Scientist: The target is a bacterial N-acetyltransferase domain-containing protein: MTSDDLQLRRAEKSDADEIFALAREFAVSFRPERPPFDAALPHLLENEDAFLMVATVDGTVRGYLLGFTHLTLFANGRVAWVEEAMIENAYRRHGLGRRLLEEFETWARSRDAGYVALATRRAAEFYGALGYEVSATYYRKMLR

The starting binder has 64 residues: MNKDLAQVIYGYLIFYSDDDDLKEFYKELKERSNGEYPGLTVEEFKEAVDYFDENPEELEELLQ

Folding the sequences together gives this model.
């Protein structure tokens, strides 16, 4: 039915509750807390090198993607990185992930990014099928 | 089922939607592997996708 209206748009301050709920659902290694979330969101919304987009279905946020571009010395300019992507489990098989990633890639190209990169534990073979190449192992050291 | 195929199905569930998407994705998967992967017909691949869409706990176990 026409009631499954999927829209993609940049996140707004009024989306905070819904984005936070998704971030809580997505987190595996961390547990998002509201005070640091509230502190970060306005800066992400104002940062021209940040891309925070929501996917809404019938006006409700059901997924989001947060990514960045940044300058490099080694890659002769900007590159892009997907930091977070979360799709509500009930909205799998609705194309949300593809739509969000396509918008991010379009944005990254508009910033002259040389490539889009990400790290994944659970979808490596999938991204390989999309043409992503294994580049390097991602290492993380906890500072707390 | 192996972990590689589970990762492909997981990504598919996040990214795509209908049978047309599935057929397009399957074609790309076979082309990038020179026909070797996934080792299933498109109908068998669809059955696997449908199964794990309906049984997410089993998919989670394979992905762990």
């Amino acid at each position: 039915m026409t009631s499954d209206d999927l829209q993609l748009r940049r996140a707004e301050k009024s989306d905070a509750d819904e984005i936070f709920a998704l971030a809580r659902e997505f987190a595996v290694s961390f547990r998002p807390e509201r005070p640091p979330f509230d502190a970060a969101l306005p800066h992400l919304l104002e940062n021209e090198d940040a891309f925070l987009m929501v996917a809404t279905v019938d006006g409700t946020v059901r997924g989001y993607l947060l990514g960045f571009t940044h300058l490099t010395l080694f890659a002769n300019g900007r590159v892009a990185w997907v930091e977070e992507a979360m799709i509500e489990n009930a909205y799998r098989r609705h194309g949300l992930g593809r739509r969000l990633l396509e918008e991010f890639e379009t944005w990254a190209r508009s910033r002259d990014a040389g490539y889009v990169a990400l790290a994944t534990r659970r979808a490596a073979e999938f991204y390989g099928a999309l043409g992503y190449e294994v580049s390097a192992t991602y290492y993380r050291k906890m500072l707390r | 089922m192996n972990k590689d195929l589970a990762q492909v199905i997981y990504g598919y569930l996040i990214f795509y939607s209908d049978d047309d998407d599935l057929k397009e994705f399957y074609k790309e998967l076979k082309e990038r592997s020179n026909g070797e992967y996934p080792g299933l017909t498109v109908e068998e691949f669809k059955e696997a996708v449908d199964y794990f869409d309906e049984n997410p706990e089993e998919l989670e176990e394979l992905l762990q």

Where does it sit?

Colleague: Against the target's strand residue I87, an arginine-rich stretch from R92 to L101, and a loop and helix from R121 to G131. The binder's first helix makes most of the contacts. All structures and binding outcomes here come from computation, not measurement.

Scientist: How does the first step, N2S+D4K+Y12A+Y16F, change binding?

Colleague: It boosts predicted binding and becomes the running best. D4K, in the first helix, removes a negative charge beside the target's E125, plausibly easing repulsion. Loop residue F16 stays against the target's F126, but its backbone hydrogen bonds shift from H94 and G95 to R93. Positions 2 and 12 contribute little contact. No mutation can be credited alone.

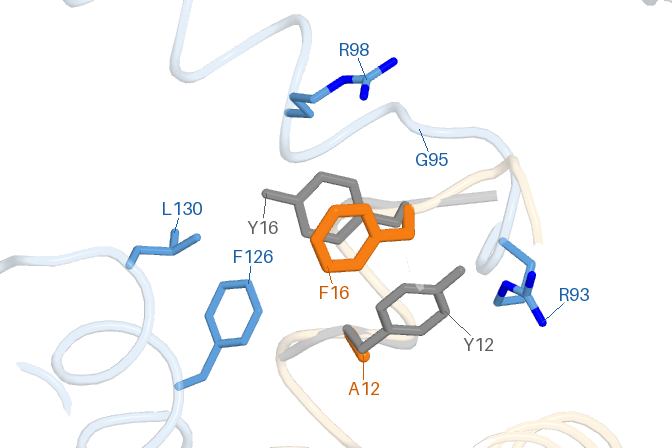
Y16F and Y12A near target R93, R98 and F126, with old side chains gray, new ones orange and target residues blue. In every panel, a dashed line is a polar contact in that particular model; a bond that most other predictions lack is treated as absent in the text.

Scientist: Does G11A+F16G+S17A+R32K hurt or help?

Colleague: It hurts predicted binding badly, leaving no reliable placement. F16G strips the ring that lies against the target's F126 and may loosen the loop. R32K shortens a side chain that hydrogen-bonds to the backbone of target A129.

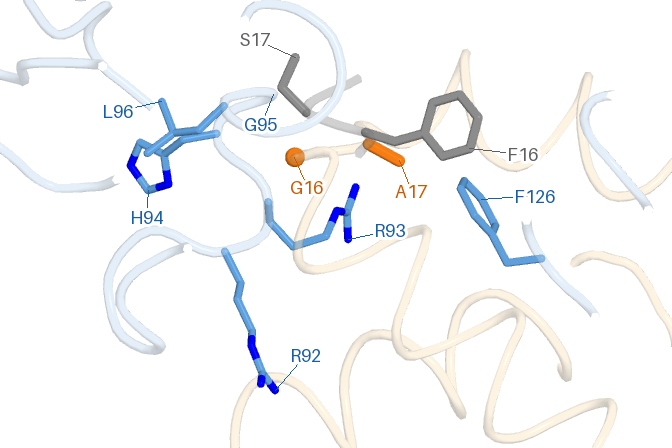
F16G and S17A, overlaid on the earlier pose, near target R93, H94 and F126.

Scientist: Should I14M+S17D+L29R+R32F go into affinity maturation?

Colleague: No; it is predicted to undermine binding severely, and the docking becomes uncertain. L29R puts a charge where the second helix meets the target's nonpolar A129, while R32F gives up the hydrogen bond there. Either could contribute.

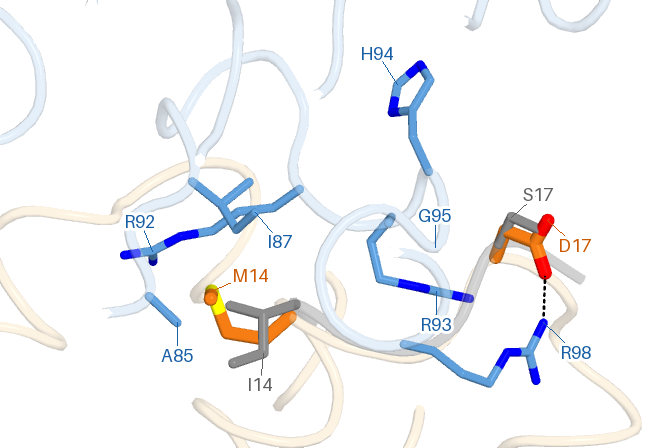
I14M and S17D near target I87, R93 and H94.

Scientist: How would you rate I14L+S17K+D20E?

Colleague: Beneficial, by prediction, so all three carry forward. L14 keeps isoleucine's contacts with target I87 and G97 and also reaches R92, suggesting that leucine fits this spot well. K17 makes the same contacts as serine, and position 20 stays off the target.

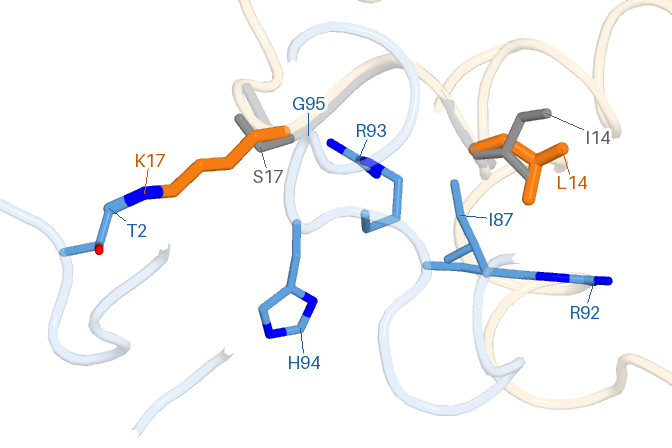
I14L and S17K near target I87, R92 and H94.

Scientist: Is L14K+R32Y+P56K+L63E an improvement on the running best?

Colleague: No, a large predicted step backward, with no trustworthy binding geometry. L14K brings a positive charge to the target's greasy I87 and positive R92, probably suiting neither. L63E also replaces a leucine resting on target R122.

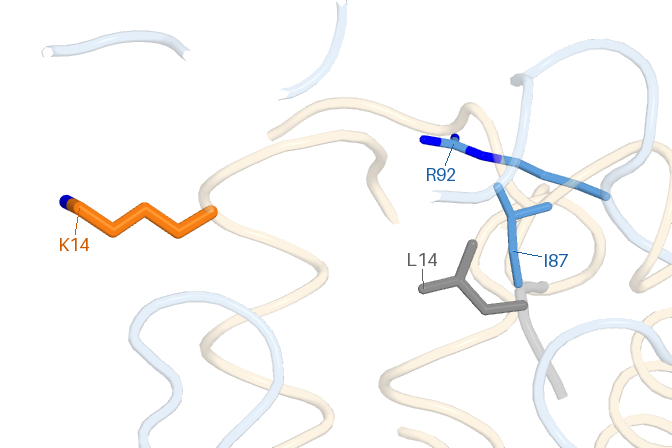
L14K, overlaid on the earlier pose, near target I87 and R92.

Scientist: What does F15K+F16L+K17R+L63G do?

Colleague: It sharply erodes predicted binding, and no clear pose emerges. The binder's F15 nestles among target G97, R98, L101, F126 and L130. Burying lysine in that largely hydrophobic pocket is probably costly, though the neighboring ring at 16 goes too.

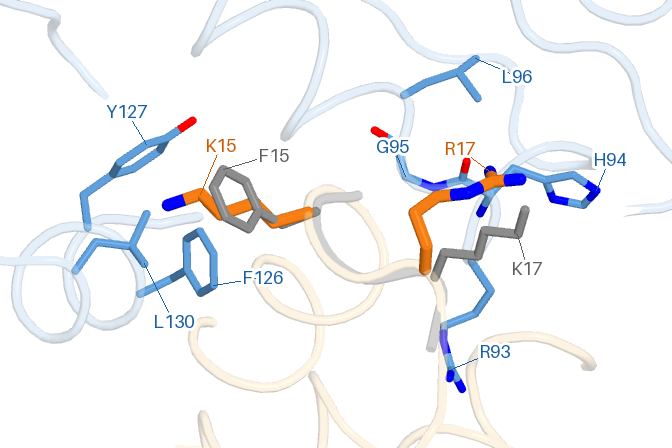
F15K and K17R, overlaid on the earlier pose, near target H94, F126 and L130.

Scientist: Does Q7N+F16Y+R32L+D50K help or hurt?

Colleague: It hurts, the predictions say. The binder's Q7 hydrogen-bonds to the target backbone at R121, A124 and E125; the shorter asparagine bonds only to R122. D50K loses the third helix's salt bridge to target R93, and L32 loses the bond to A129. Those polar losses may outweigh Y16's added contact with R98.

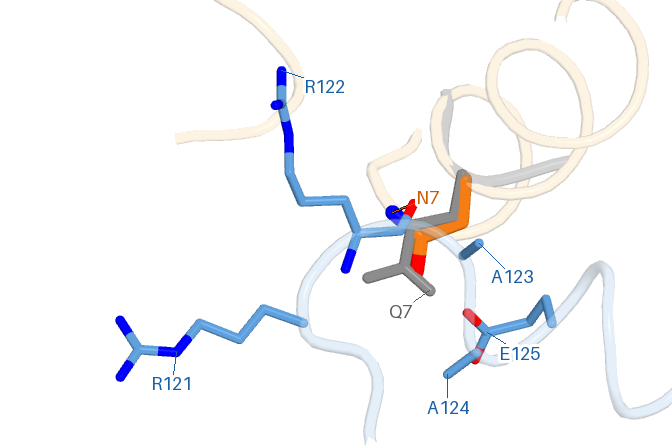
Q7N beside target R121 through E125.

Scientist: Is L13Q+L14I+K17S worth taking forward?

Colleague: No; expected binding falls steeply, and the contacts don't explain why. Q13 adds a hydrogen bond to target R92, and I14 retains leucine's partners. Binder residues 16 and 17 lose backbone bonds to R93, but D53 gains a salt bridge to it.

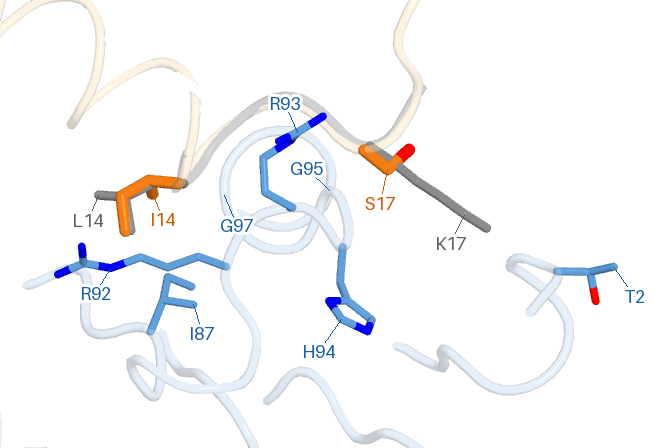
L14I and K17S near target I87, R92 and H94.

Scientist: Your rating for G11A+L14V+D21S+D53L?

Colleague: Very harmful, as modelled. The smaller V14 no longer reaches target I87 or R92, and S21 loses the second helix's salt bridge to R98. A11 now presses on target F126 and may nudge the first helix, since Q7 loses two hydrogen bonds.

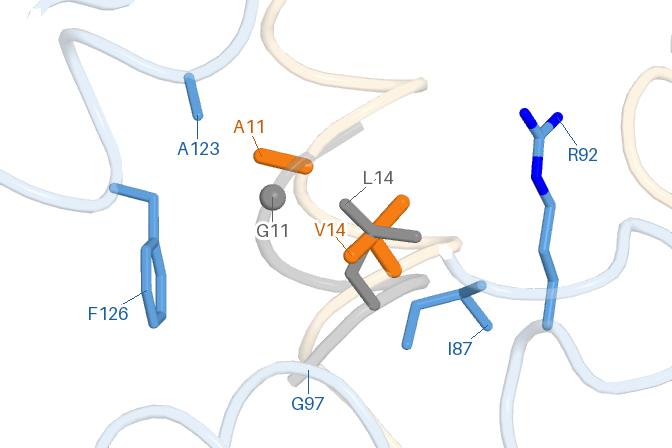
L14V and G11A near target I87, R92 and F126.

Scientist: Does Y10W+K17A+D21S+L29V beat the running best?

Colleague: No, it is predicted to be far worse. Where Y10 lies across target R92, R122 and A123, the bulkier tryptophan meets only R122. The salt bridge to R98 disappears again, and V29 merely grazes A129. A17 keeps lysine's contacts, so the other three look likelier causes.

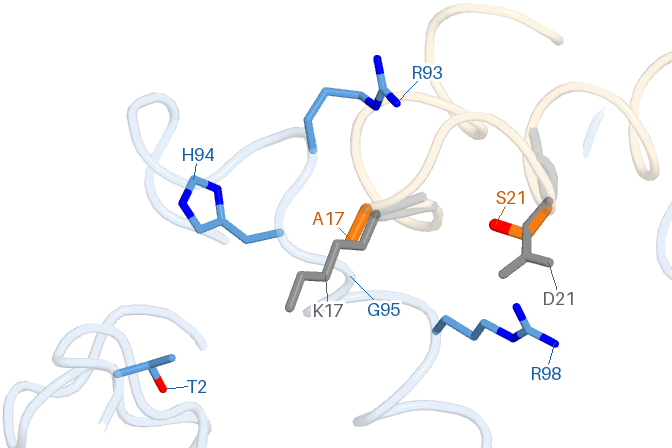
K17A and D21S near target R93, H94 and R98.

Scientist: How does K4L+I9V+L13Y+K17E affect binding?

Colleague: Computed binding drops heavily, with no dependable placement. L13 fits against target R92 and R93, where tyrosine might crowd. K4L also removes a positive charge near the target's acidic E125.

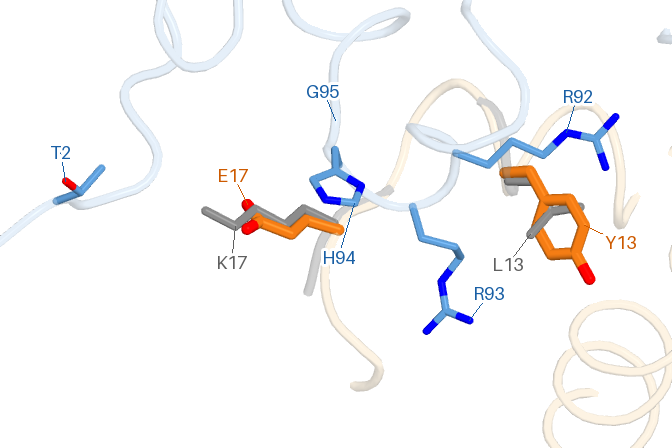
K17E and L13Y near target R92, R93 and H94.

Scientist: Is A12E+L29V+E60S a help or a hindrance?

Colleague: A major hindrance in the prediction, which settles on no convincing pose. E60, in the fourth helix, forms salt bridges with target R92 and R122, which serine cannot do. A12E adds a charge near target F126, and L29V again trims the side chain facing A129.

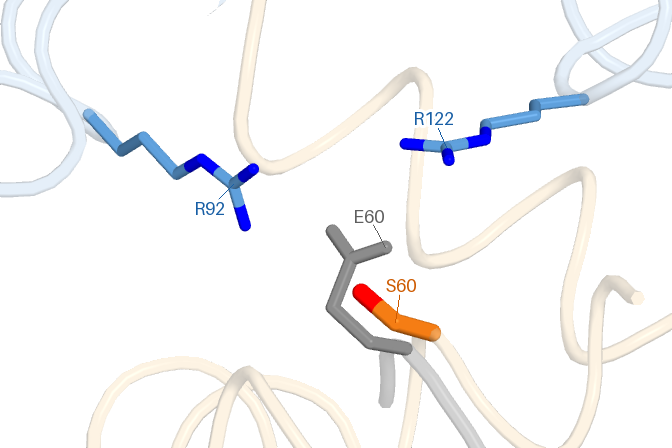
E60S near target R92 and R122.

Scientist: Should Q7R+A12E+F25M go into maturation?

Colleague: No; it looks far weaker computationally, and its position is unresolved. Q7R replaces a hydrogen-bonding amide with a positive charge beside the target's arginines 121 and 122. F25M removes a ring covering target F126, A129 and L130, which flexible methionine may cover less well.

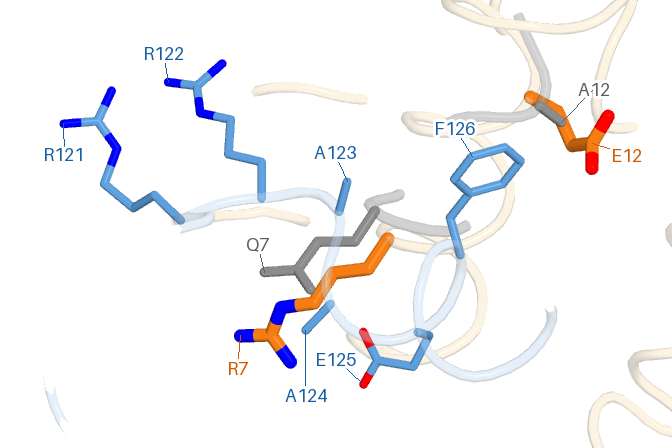
Q7R and A12E near target R121, R122, E125 and F126.

Scientist: How does Q7N+L13A+F16R+D21N rate?

Colleague: Strongly harmful, by prediction, with no credible docking. F16R adds positive charge near target R93 and R98, while D21N removes the acid paired with R98. Shortening residues 7 and 13 probably costs contact too.

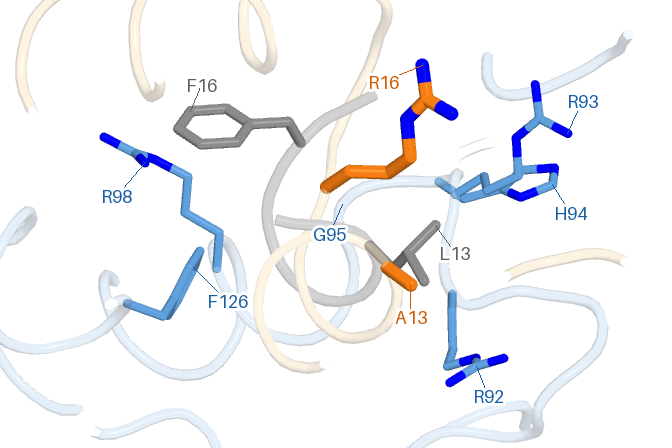
F16R and L13A near target R92, R93, R98 and F126.

Scientist: Is G11A+A12E+D18K an improvement?

Colleague: No, a big predicted setback, without a reliable pose. These positions only brush the target, so lost contacts explain little. D18K may repel target R93. Every variant with G11A or A12E has fared poorly, though always alongside other mutations.

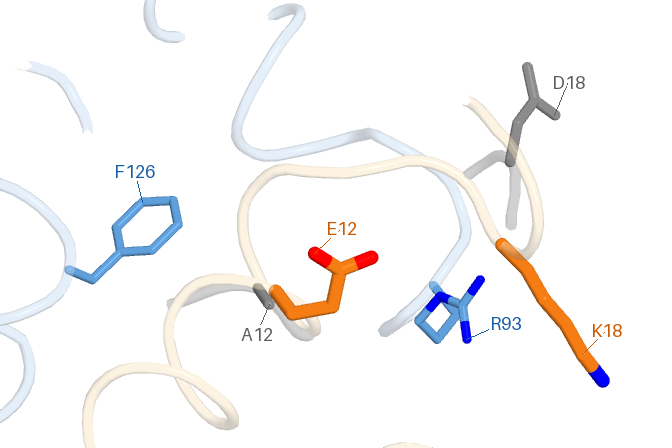
D18K and A12E, overlaid on the earlier pose, near target R93 and F126.

Scientist: And how does K17S+E36K+P38A+V42L change binding?

Colleague: It boosts predicted binding and becomes the running best. Loop residue 36, previously out of contact, now forms a salt bridge with target E125, a plausible source of the gain. Positions 38 and 42 stay off the target. S17 still touches H94 but loses the backbone bond to R93. K17S also appears in the poor L13Q+L14I+K17S variant, so it need not be the cause there.

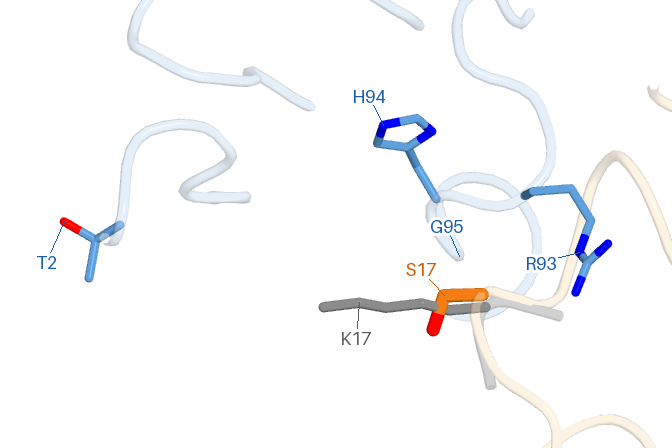
K17S near target R93, H94 and G95.

Scientist: Which design is best overall?

Colleague: That one, predicted to bind far better than the start, with a confidently modelled interface: MSKKLAQVIYGALLFFSDDEDLKEFYKELKERSNGKYAGLTLEEFKEAVDYFDENPEELEELLQ

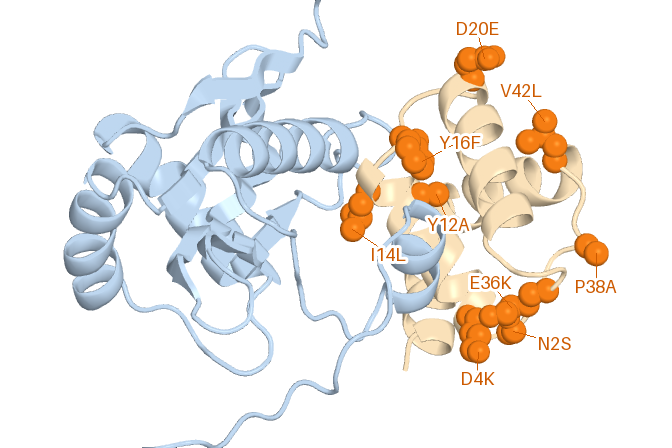
The final complex, with the target pale blue, the binder pale orange and side chains that differ from the start as orange spheres.

Scientist: What does this target want from a binder?

Colleague: The predictions favor a hydrophobic center: binder F15 in the pocket lined by target L101, F126 and L130, aromatic rings at 16 and 25 against F126, L14 against I87, and L29 against A129. Along the first helix they favor Q7 for hydrogen bonds to the target backbone, with Y10 and L13 against its arginines.

Around that center, they favor complementary charges: binder D21, D50 and E60 facing target R98, R93 and the R92/R122 pair, and lysines at 4 and 36 near E125. Position 17 accepts serine or lysine.

They disfavor charges in the hydrophobic center, shortening residue 7 or 14, removing those acids, and possibly enlarging G11 or A12. Because mutations always come in groups, each individual preference remains an inference.